A methionine on one of the target's helices sits at the centre of this site, ringed by binder side chains. The target is an SRPBCC family protein from Pseudomonadota, and the design is a helical minibinder of 88 residues.

Target sequence: MKIDKNYELPFSPERVFAAWTSSETVIPPATRMDINPTVGGHFRLIIEGTEHNSVAEGLFFAVEPDRHVRYTWEWDRSGEITQIDVRFEPADAGTDLRIVHTGFQKQESLDMHDSGWDSYVEALSVFLKEDGSVEPH

Starting binder: GEEEKKRDKKKRQKTKRILKKLNRLVKKLLRQLKKAKANGDSDEVIQRIKRQIRTALYISFYLFVMLLIQLYADEARYAAQEAAENGN

Folding the sequences together gives this model.
């Protein structure tokens, strides 16, 4: 079971990579991002609710500045640990973004994440255009 | 049991259908924006359509995340019920 999707974004790879790996990229319903985007680094994306909090968390296995990340992803310590591989390639109009997401144990979780990537990339594009300009160092 | 799982999946599927309709609305709004620009509509009209698109995209992502959280919460509840029935 595998997700393999491409998107074209009208922002430089440096901007997209910076936003992807920044604690400042907090798009609702997320309320906080704790992230160390280095090999062996950990992230926690926190969603504070009225009755419960939810957390997505994982570890980075590859970090190539402005070009590539590979990390794990687990919701709420569910035991379904997936792997996300993201490539940020220069293109004439900005960035050619490739997302490969693997390790799903259930078809329904794969199907939801497949649709969710479309929604996330669109929301990130809005974030980058308006409020969340994160500059590369 | 299996009937509870079917009901919960049906509820998630209803939310997925709402999400699909919202994504179709985004596509419709994008076409409206293109037409408004081509027609030379006022900046006020163009900015209103842009705000509608932005809102729809954020709501779409919000619903997606809440749907994922619900899936994992439902699965955790089933696992706890099975453990109680089988081992306790």

That methionine is target Met112. The binder's first helix reaches it and the nearby target Glu108, while the second runs the length of the site, from target Glu130 past Pro29 to Trp75 and Lys106. Every structure and every effect on binding described here is predicted by computation, not measured. Each round makes swaps in the incumbent, the best binder so far.

## Round 1

Problem: What comes of making L19I in the first helix and L68M in the second?

Solution: The pair outperforms the start in silico and becomes the incumbent. Binder Met68 nestles against target Trp75, Met112 and His113, as the leucine does, while position 19 makes no lasting target contact either way. Flexible methionine may fit this pocket more comfortably, but neither swap can take the credit alone.

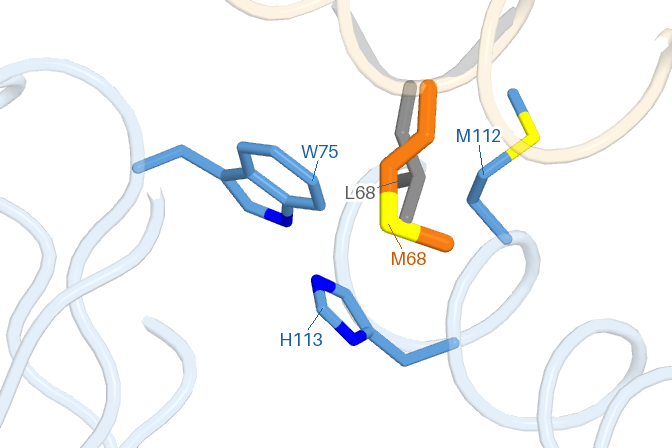
L68M beside target Trp75, Met112 and His113, with the old side chain gray, the new one orange and target residues blue. Only one of the repeated predictions is pictured each time, with dashes for its possible hydrogen bonds; the text follows the consensus of the predictions, so the two can differ.

## Round 2

Problem: How does the second helix take the new hydroxyls of F61Y and I69S?

Solution: They are predicted to be severely damaging. Binder Phe61 lies against target Ile27, Ser119, Tyr120 and Ala123; tyrosine keeps Tyr120 but otherwise turns to Pro28 and Pro29. Binder Ile69 presses on target Ile47, Ser54 and Trp75, whereas serine only grazes the surface. The binder shifts, plausibly because both swaps disturb nonpolar packing.

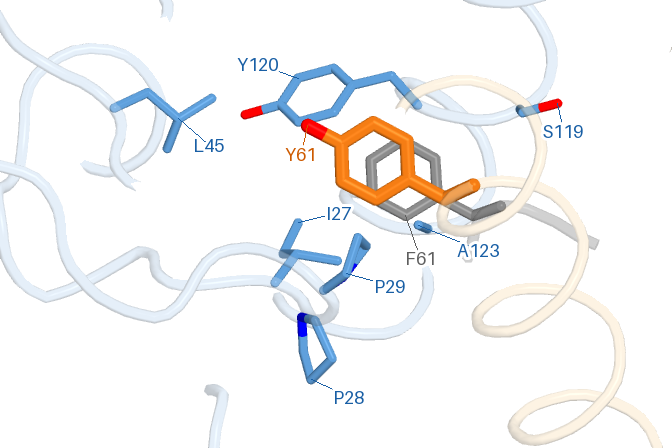
F61Y among target Ile27, Pro28, Pro29, Ser119, Tyr120 and Ala123.

## Round 3

Problem: What happens when K16R comes with V65G?

Solution: The variant underperforms badly in silico. Binder Arg16 meets target Asp111 and Met112 and hydrogen-bonds to the Asp111 backbone, where lysine only brushes Glu108 and Met112. Binder Gly65, however, gives up valine's packing on target Pro29, and the pose moves. Glycine leaves a gap and tends to loosen helices, making it the likelier culprit, though it is not tested alone.

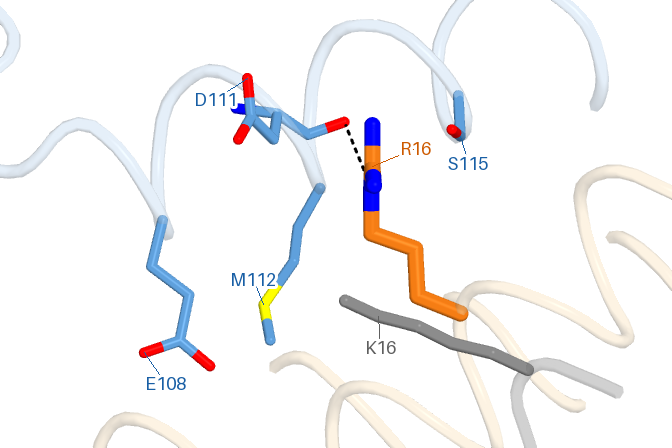
K16R near target Glu108, Asp111, Met112 and Ser115.

## Round 4

Problem: S60F adds an aromatic ring and Y62I removes one. What is the net effect?

Solution: Together they are predicted to diminish binding sharply. Binder Phe60 leans on target Gly116 and Ser119, where serine hardly reaches Ser119. Binder Ile62 keeps tyrosine's contact with target Pro29 but loses Pro28. The binder settles differently, perhaps wedged aside by the new ring, perhaps missing the old one.

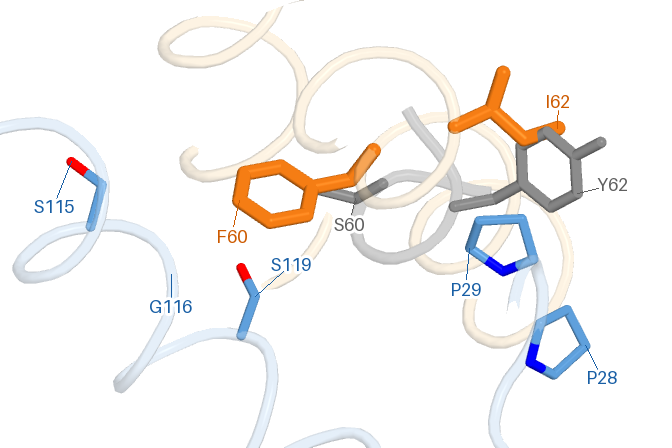
S60F and Y62I with target Pro28, Pro29, Gly116 and Ser119.

## Round 5

Problem: What does K16L do on its own?

Solution: It is predicted to boost binding greatly, and this design takes over as incumbent. Binder Leu16 rests on target Asp111 and Met112, replacing lysine's glancing touch. Further along the helix, binder Asn23 gains hydrogen bonds to target Ser119 and the Ser115 backbone. Covering the methionine with a nonpolar side chain probably helps seat the first helix.

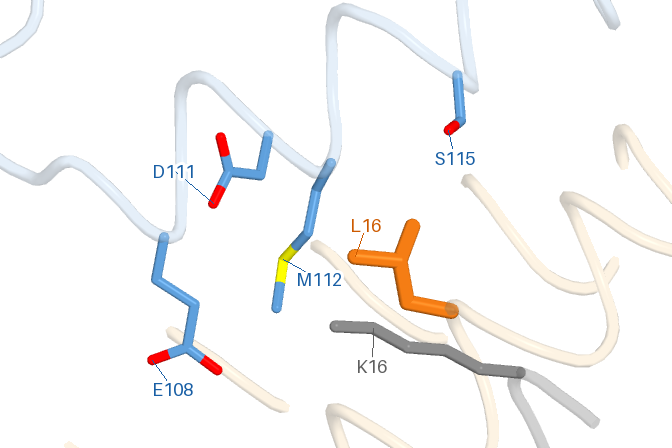
K16L facing target Glu108, Asp111, Met112 and Ser115.

## Round 6

Problem: L30K puts a positive charge near target Glu122. Does it matter?

Solution: Predicted binding is essentially unchanged, so the incumbent stays. Binder Lys30 forms a salt bridge with target Glu122, which leucine only skims. Exposed ion pairs often gain about as much as they pay to shed water, which may be the case here.

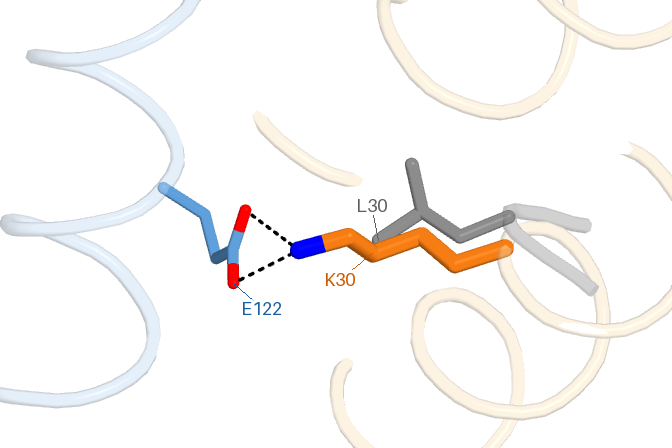
L30K opposite target Glu122.

## Round 7

Problem: How does the bulkier side chain of L71W fare?

Solution: The swap is predicted to be tolerated, without benefit, and is not kept. Binder Trp71 retains leucine's contacts with target Ser109 and Met112 and extends to Lys106 and Glu108. Other contacts come and go, including a lost one between binder Val65 and target Trp75, so the changes may cancel.

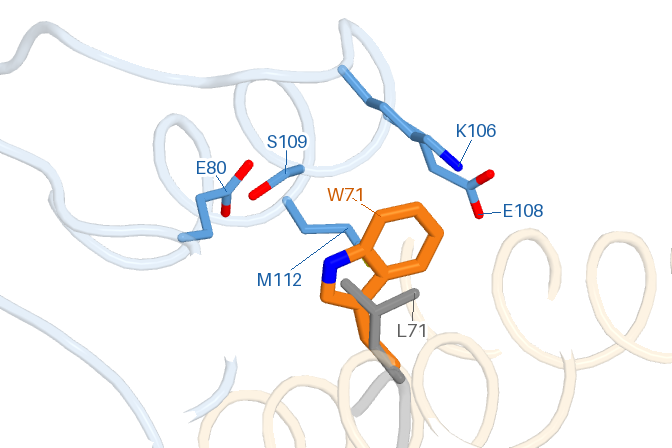
L71W beside target Lys106, Glu108, Ser109 and Met112.

## Round 8

Problem: What follows when N23H trades an amide for an imidazole?

Solution: This design underperforms the incumbent in silico. Binder His23 still hydrogen-bonds to target Ser119 and lies against Ser115 and Asp118, but asparagine's bond to the Ser115 backbone is gone. Binder Leu16 also leaves target Asp111. The compact amide seems better matched to the spacing of these partners.

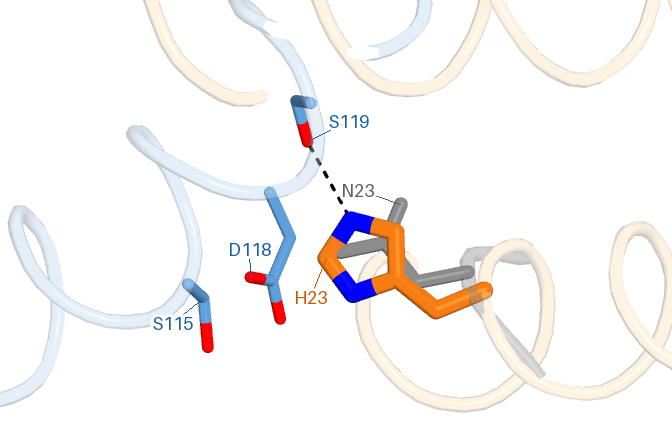
N23H with target Ser115, Asp118 and Ser119.

## Round 9

Problem: R12D reverses a charge while N23Q lengthens the amide. What results?

Solution: The combination is predicted to be highly damaging. Binder Gln23 preserves asparagine's hydrogen bonds. At binder position 12, the salt bridge from arginine to target Glu108 gives way to an aspartate close to that same acid. Repulsion is the natural inference, although the longer amide may carry its own cost.

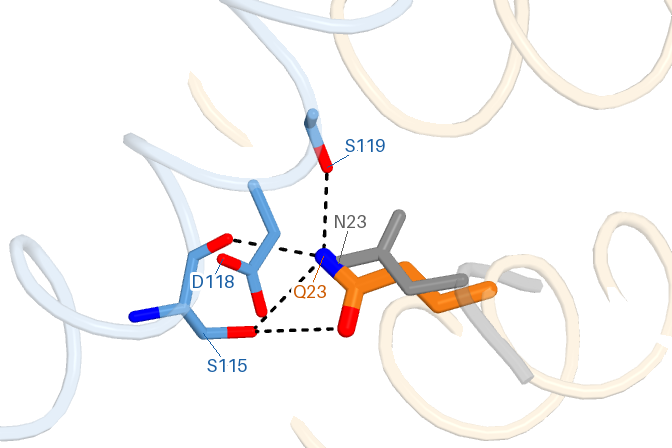
N23Q alongside target Ser115, Asp118 and Ser119.

## Round 10

Problem: What is the effect of Y72V, late in the second helix?

Solution: It comes out level in silico, and the incumbent keeps its tyrosine. Binder Tyr72 touches target Trp75 and Ser78 and hydrogen-bonds to Glu80 and Ser109; valine holds on to Ser78 alone. The contacts do not explain why that loss costs so little.

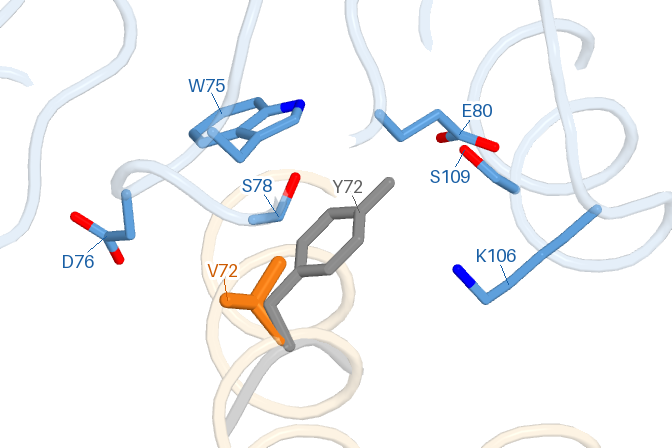
Y72V near target Trp75, Ser78, Glu80 and Ser109.

## Round 11

Problem: Where do L16F and the reversion M68L leave the design?

Solution: They are predicted to diminish binding. Binder Phe16 keeps leucine's contacts and adds target Ser115, whose backbone loses its hydrogen bond with binder Asn23. Binder Leu68 has the same target neighbours as methionine. The ring may crowd that bond, or methionine may fill its pocket better; the pair cannot tell us which.

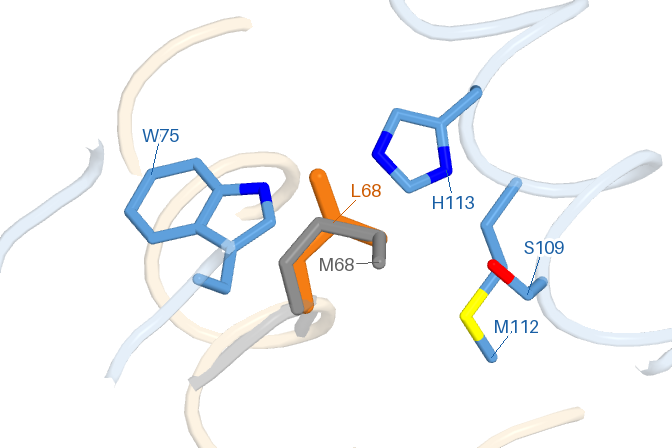
M68L against target Trp75, Met112 and His113.

## Round 12

Problem: How does the target respond to the charges of N23R and R54E?

Solution: The variant underperforms by a wide margin in silico. Binder Arg23 forms salt bridges with target Asp118 and Glu122 but forfeits asparagine's hydrogen bonds. Binder Glu54 still touches target Val126, yet sets a negative charge beside Glu130, arginine's former partner. Either change could account for the fall.

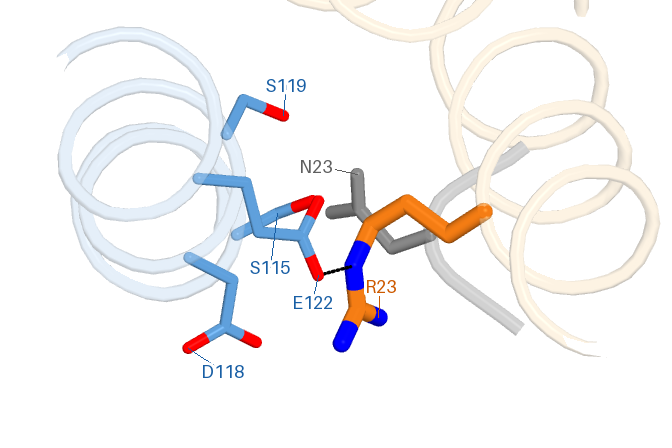
N23R among target Ser115, Asp118, Ser119 and Glu122.

## Round 13

Problem: L57A cuts a second-helix side chain down to a methyl group. What is the outcome?

Solution: It is predicted to be advantageous and gives us a new incumbent. Binder Ala57 still meets target Glu122, and the first helix gains contacts: binder Lys9 with target Glu108, binder Asn23 with target Asp118, and binder Val26 with target Glu122. A smaller residue may let the helices settle closer to the target.

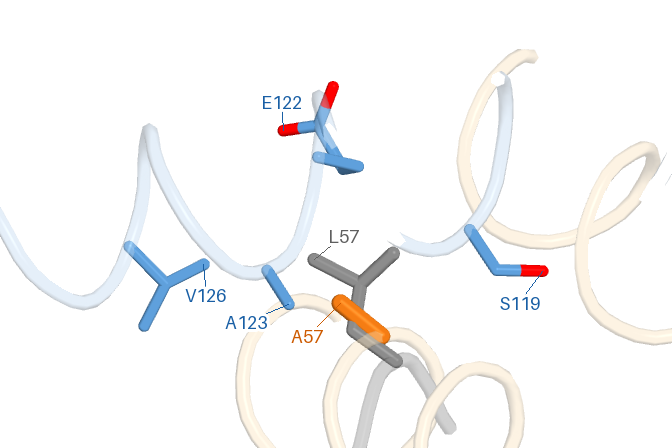
L57A by target Ser119, Glu122, Ala123 and Val126.

## Round 14

Problem: What do L16W and K20H do to the first helix's fit?

Solution: Both together are predicted to be neutral, and neither is carried forward. Binder Trp16 covers target Asp111 and Met112, like leucine, and adds a hydrogen bond to Ser115, which binder position 20 scarcely reaches before or after. Losses earlier in the helix, such as binder Gln13's bond to target Glu108, may offset the addition.

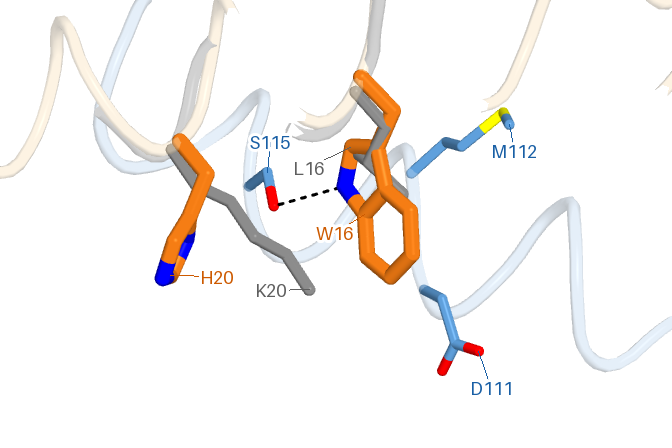
L16W and K20H with target Asp111, Met112 and Ser115.

## Round 15

Problem: Does L71Y change the ranking?

Solution: No, it ties in silico and the incumbent remains. Binder Tyr71 adds target Glu108 to leucine's contacts, but binder Arg12 and Phe64 come off target Met112. The ring appears to redistribute packing without improving it.

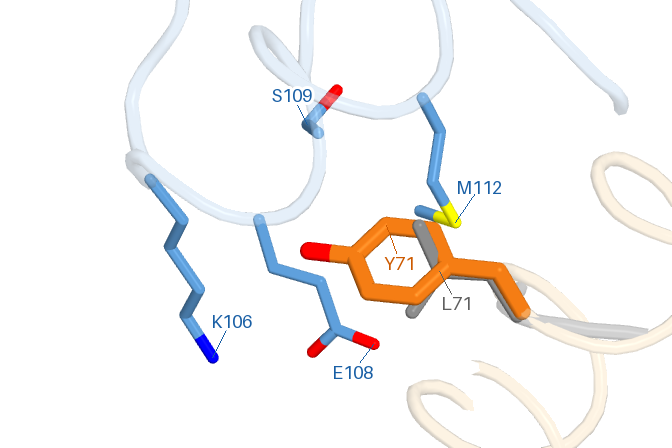
L71Y next to target Lys106, Glu108, Ser109 and Met112.

## Round 16

Problem: What about a phenylalanine in each helix, through L30F and L71F?

Solution: Predicted binding holds steady, and the pair is set aside. Binder Phe30 skims target Lys129 instead of Glu122. Binder Phe71 behaves much as tyrosine does, reaching target Glu108 while other packing on Met112 lapses. Both positions seem permissive.

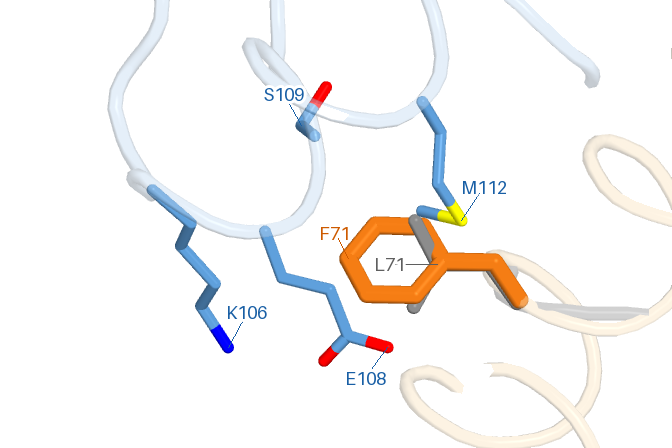
L71F facing target Lys106, Glu108, Ser109 and Met112.

## Round 17

Problem: F61H places a smaller, polar ring in the middle of the interface. How does it do?

Solution: Histidine is predicted to be tolerated, though it does not displace the incumbent. Binder His61 keeps phenylalanine's contacts with target Ile27, Ser119, Tyr120 and Ala123, losing Pro28 and Pro29. A flat ring that stays in this pocket may be enough; the tyrosine paired earlier with I69S leaves most of it.

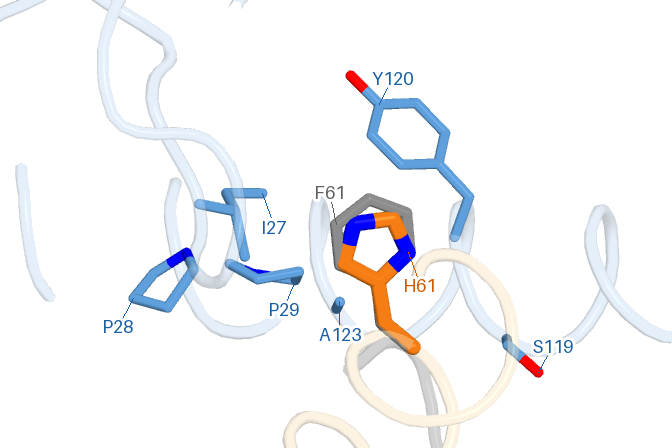
F61H amid target Ile27, Pro28, Pro29, Ser119, Tyr120 and Ala123.

## Round 18

Problem: What difference do Q13M and Y78D make?

Solution: Practically none in silico, so the incumbent stands. Binder Met13 cannot keep glutamine's hydrogen bond to target Glu108 and merely brushes it, while binder position 78 has no stable target contact in either form. That hydrogen bond probably contributes little.

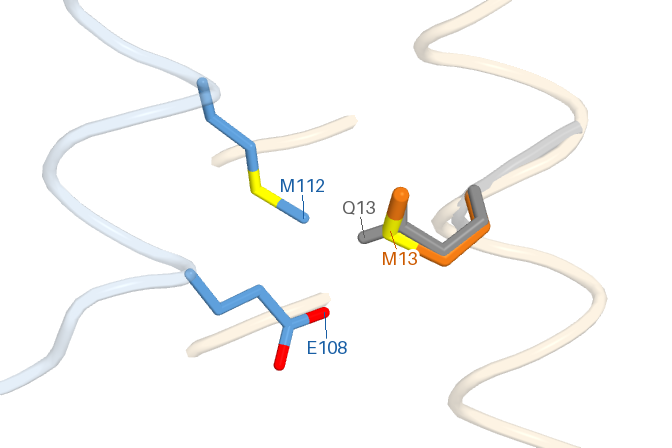
Q13M near target Glu108 and Met112.

## Round 19

Problem: K9R exchanges one positive side chain for another. What happens?

Solution: The swap is predicted to leave binding about where it is, and is not adopted. Binder Lys9 lies against target Glu108, whereas arginine makes only faint contact. This edge of the interface seems to bear little load.

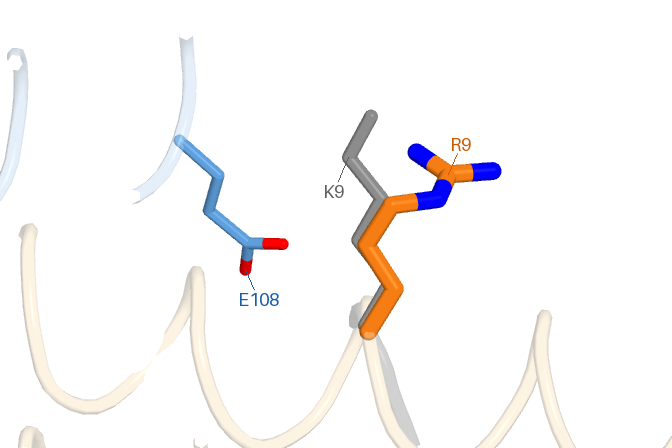
K9R beside target Glu108.

## What the target wants

The best design is the incumbent from round 13, carrying K16L, L19I, L57A and L68M. It far outperforms the start in silico, and its interface is predicted with confidence.

Final binder: GEEEKKRDKKKRQKTLRIIKKLNRLVKKLLRQLKKAKANGDSDEVIQRIKRQIRTAAYISFYLFVMLMIQLYADEARYAAQEAAENGN

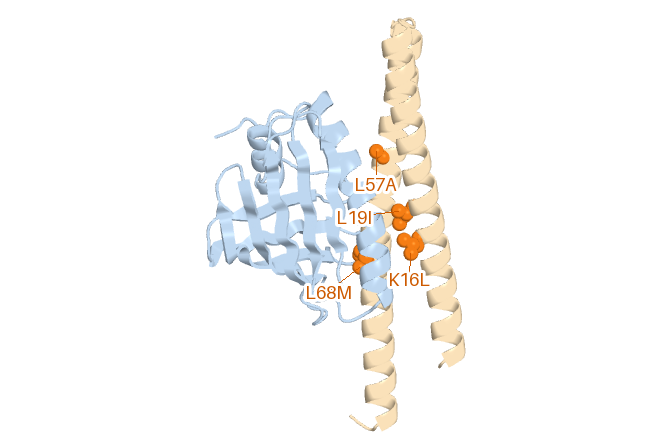
The final complex, with the target pale blue, the binder pale orange and side chains that differ from the start as orange spheres.

The predictions favor nonpolar cover around target Met112, supplied by binder Leu16, Phe64, Leu67, Met68 and Leu71, with the clearest evidence for Leu16. Along the target's loops and strands, the best model places binder Phe61 by target Ile27, binder Val65 on target Pro29 and binder Ile69 on target Ile47. Histidine can stand in at binder position 61. Opposite target Ser115 to Glu122, the predictions prefer compact binder residues: asparagine at 23 for its hydrogen bonds, and alanine at 57.

They also favor keeping binder Arg12 and Arg54 opposite target Glu108 and Glu130. Acids at those binder positions, glycine at 65, serine at 69 and a large ring at 60 all appear in designs with much poorer predicted binding, though always alongside another swap. Larger rings at binder position 71 and a salt bridge from position 30 bring no computed gain, so the predictions favor a close fit at the centre over extra contacts at the rim.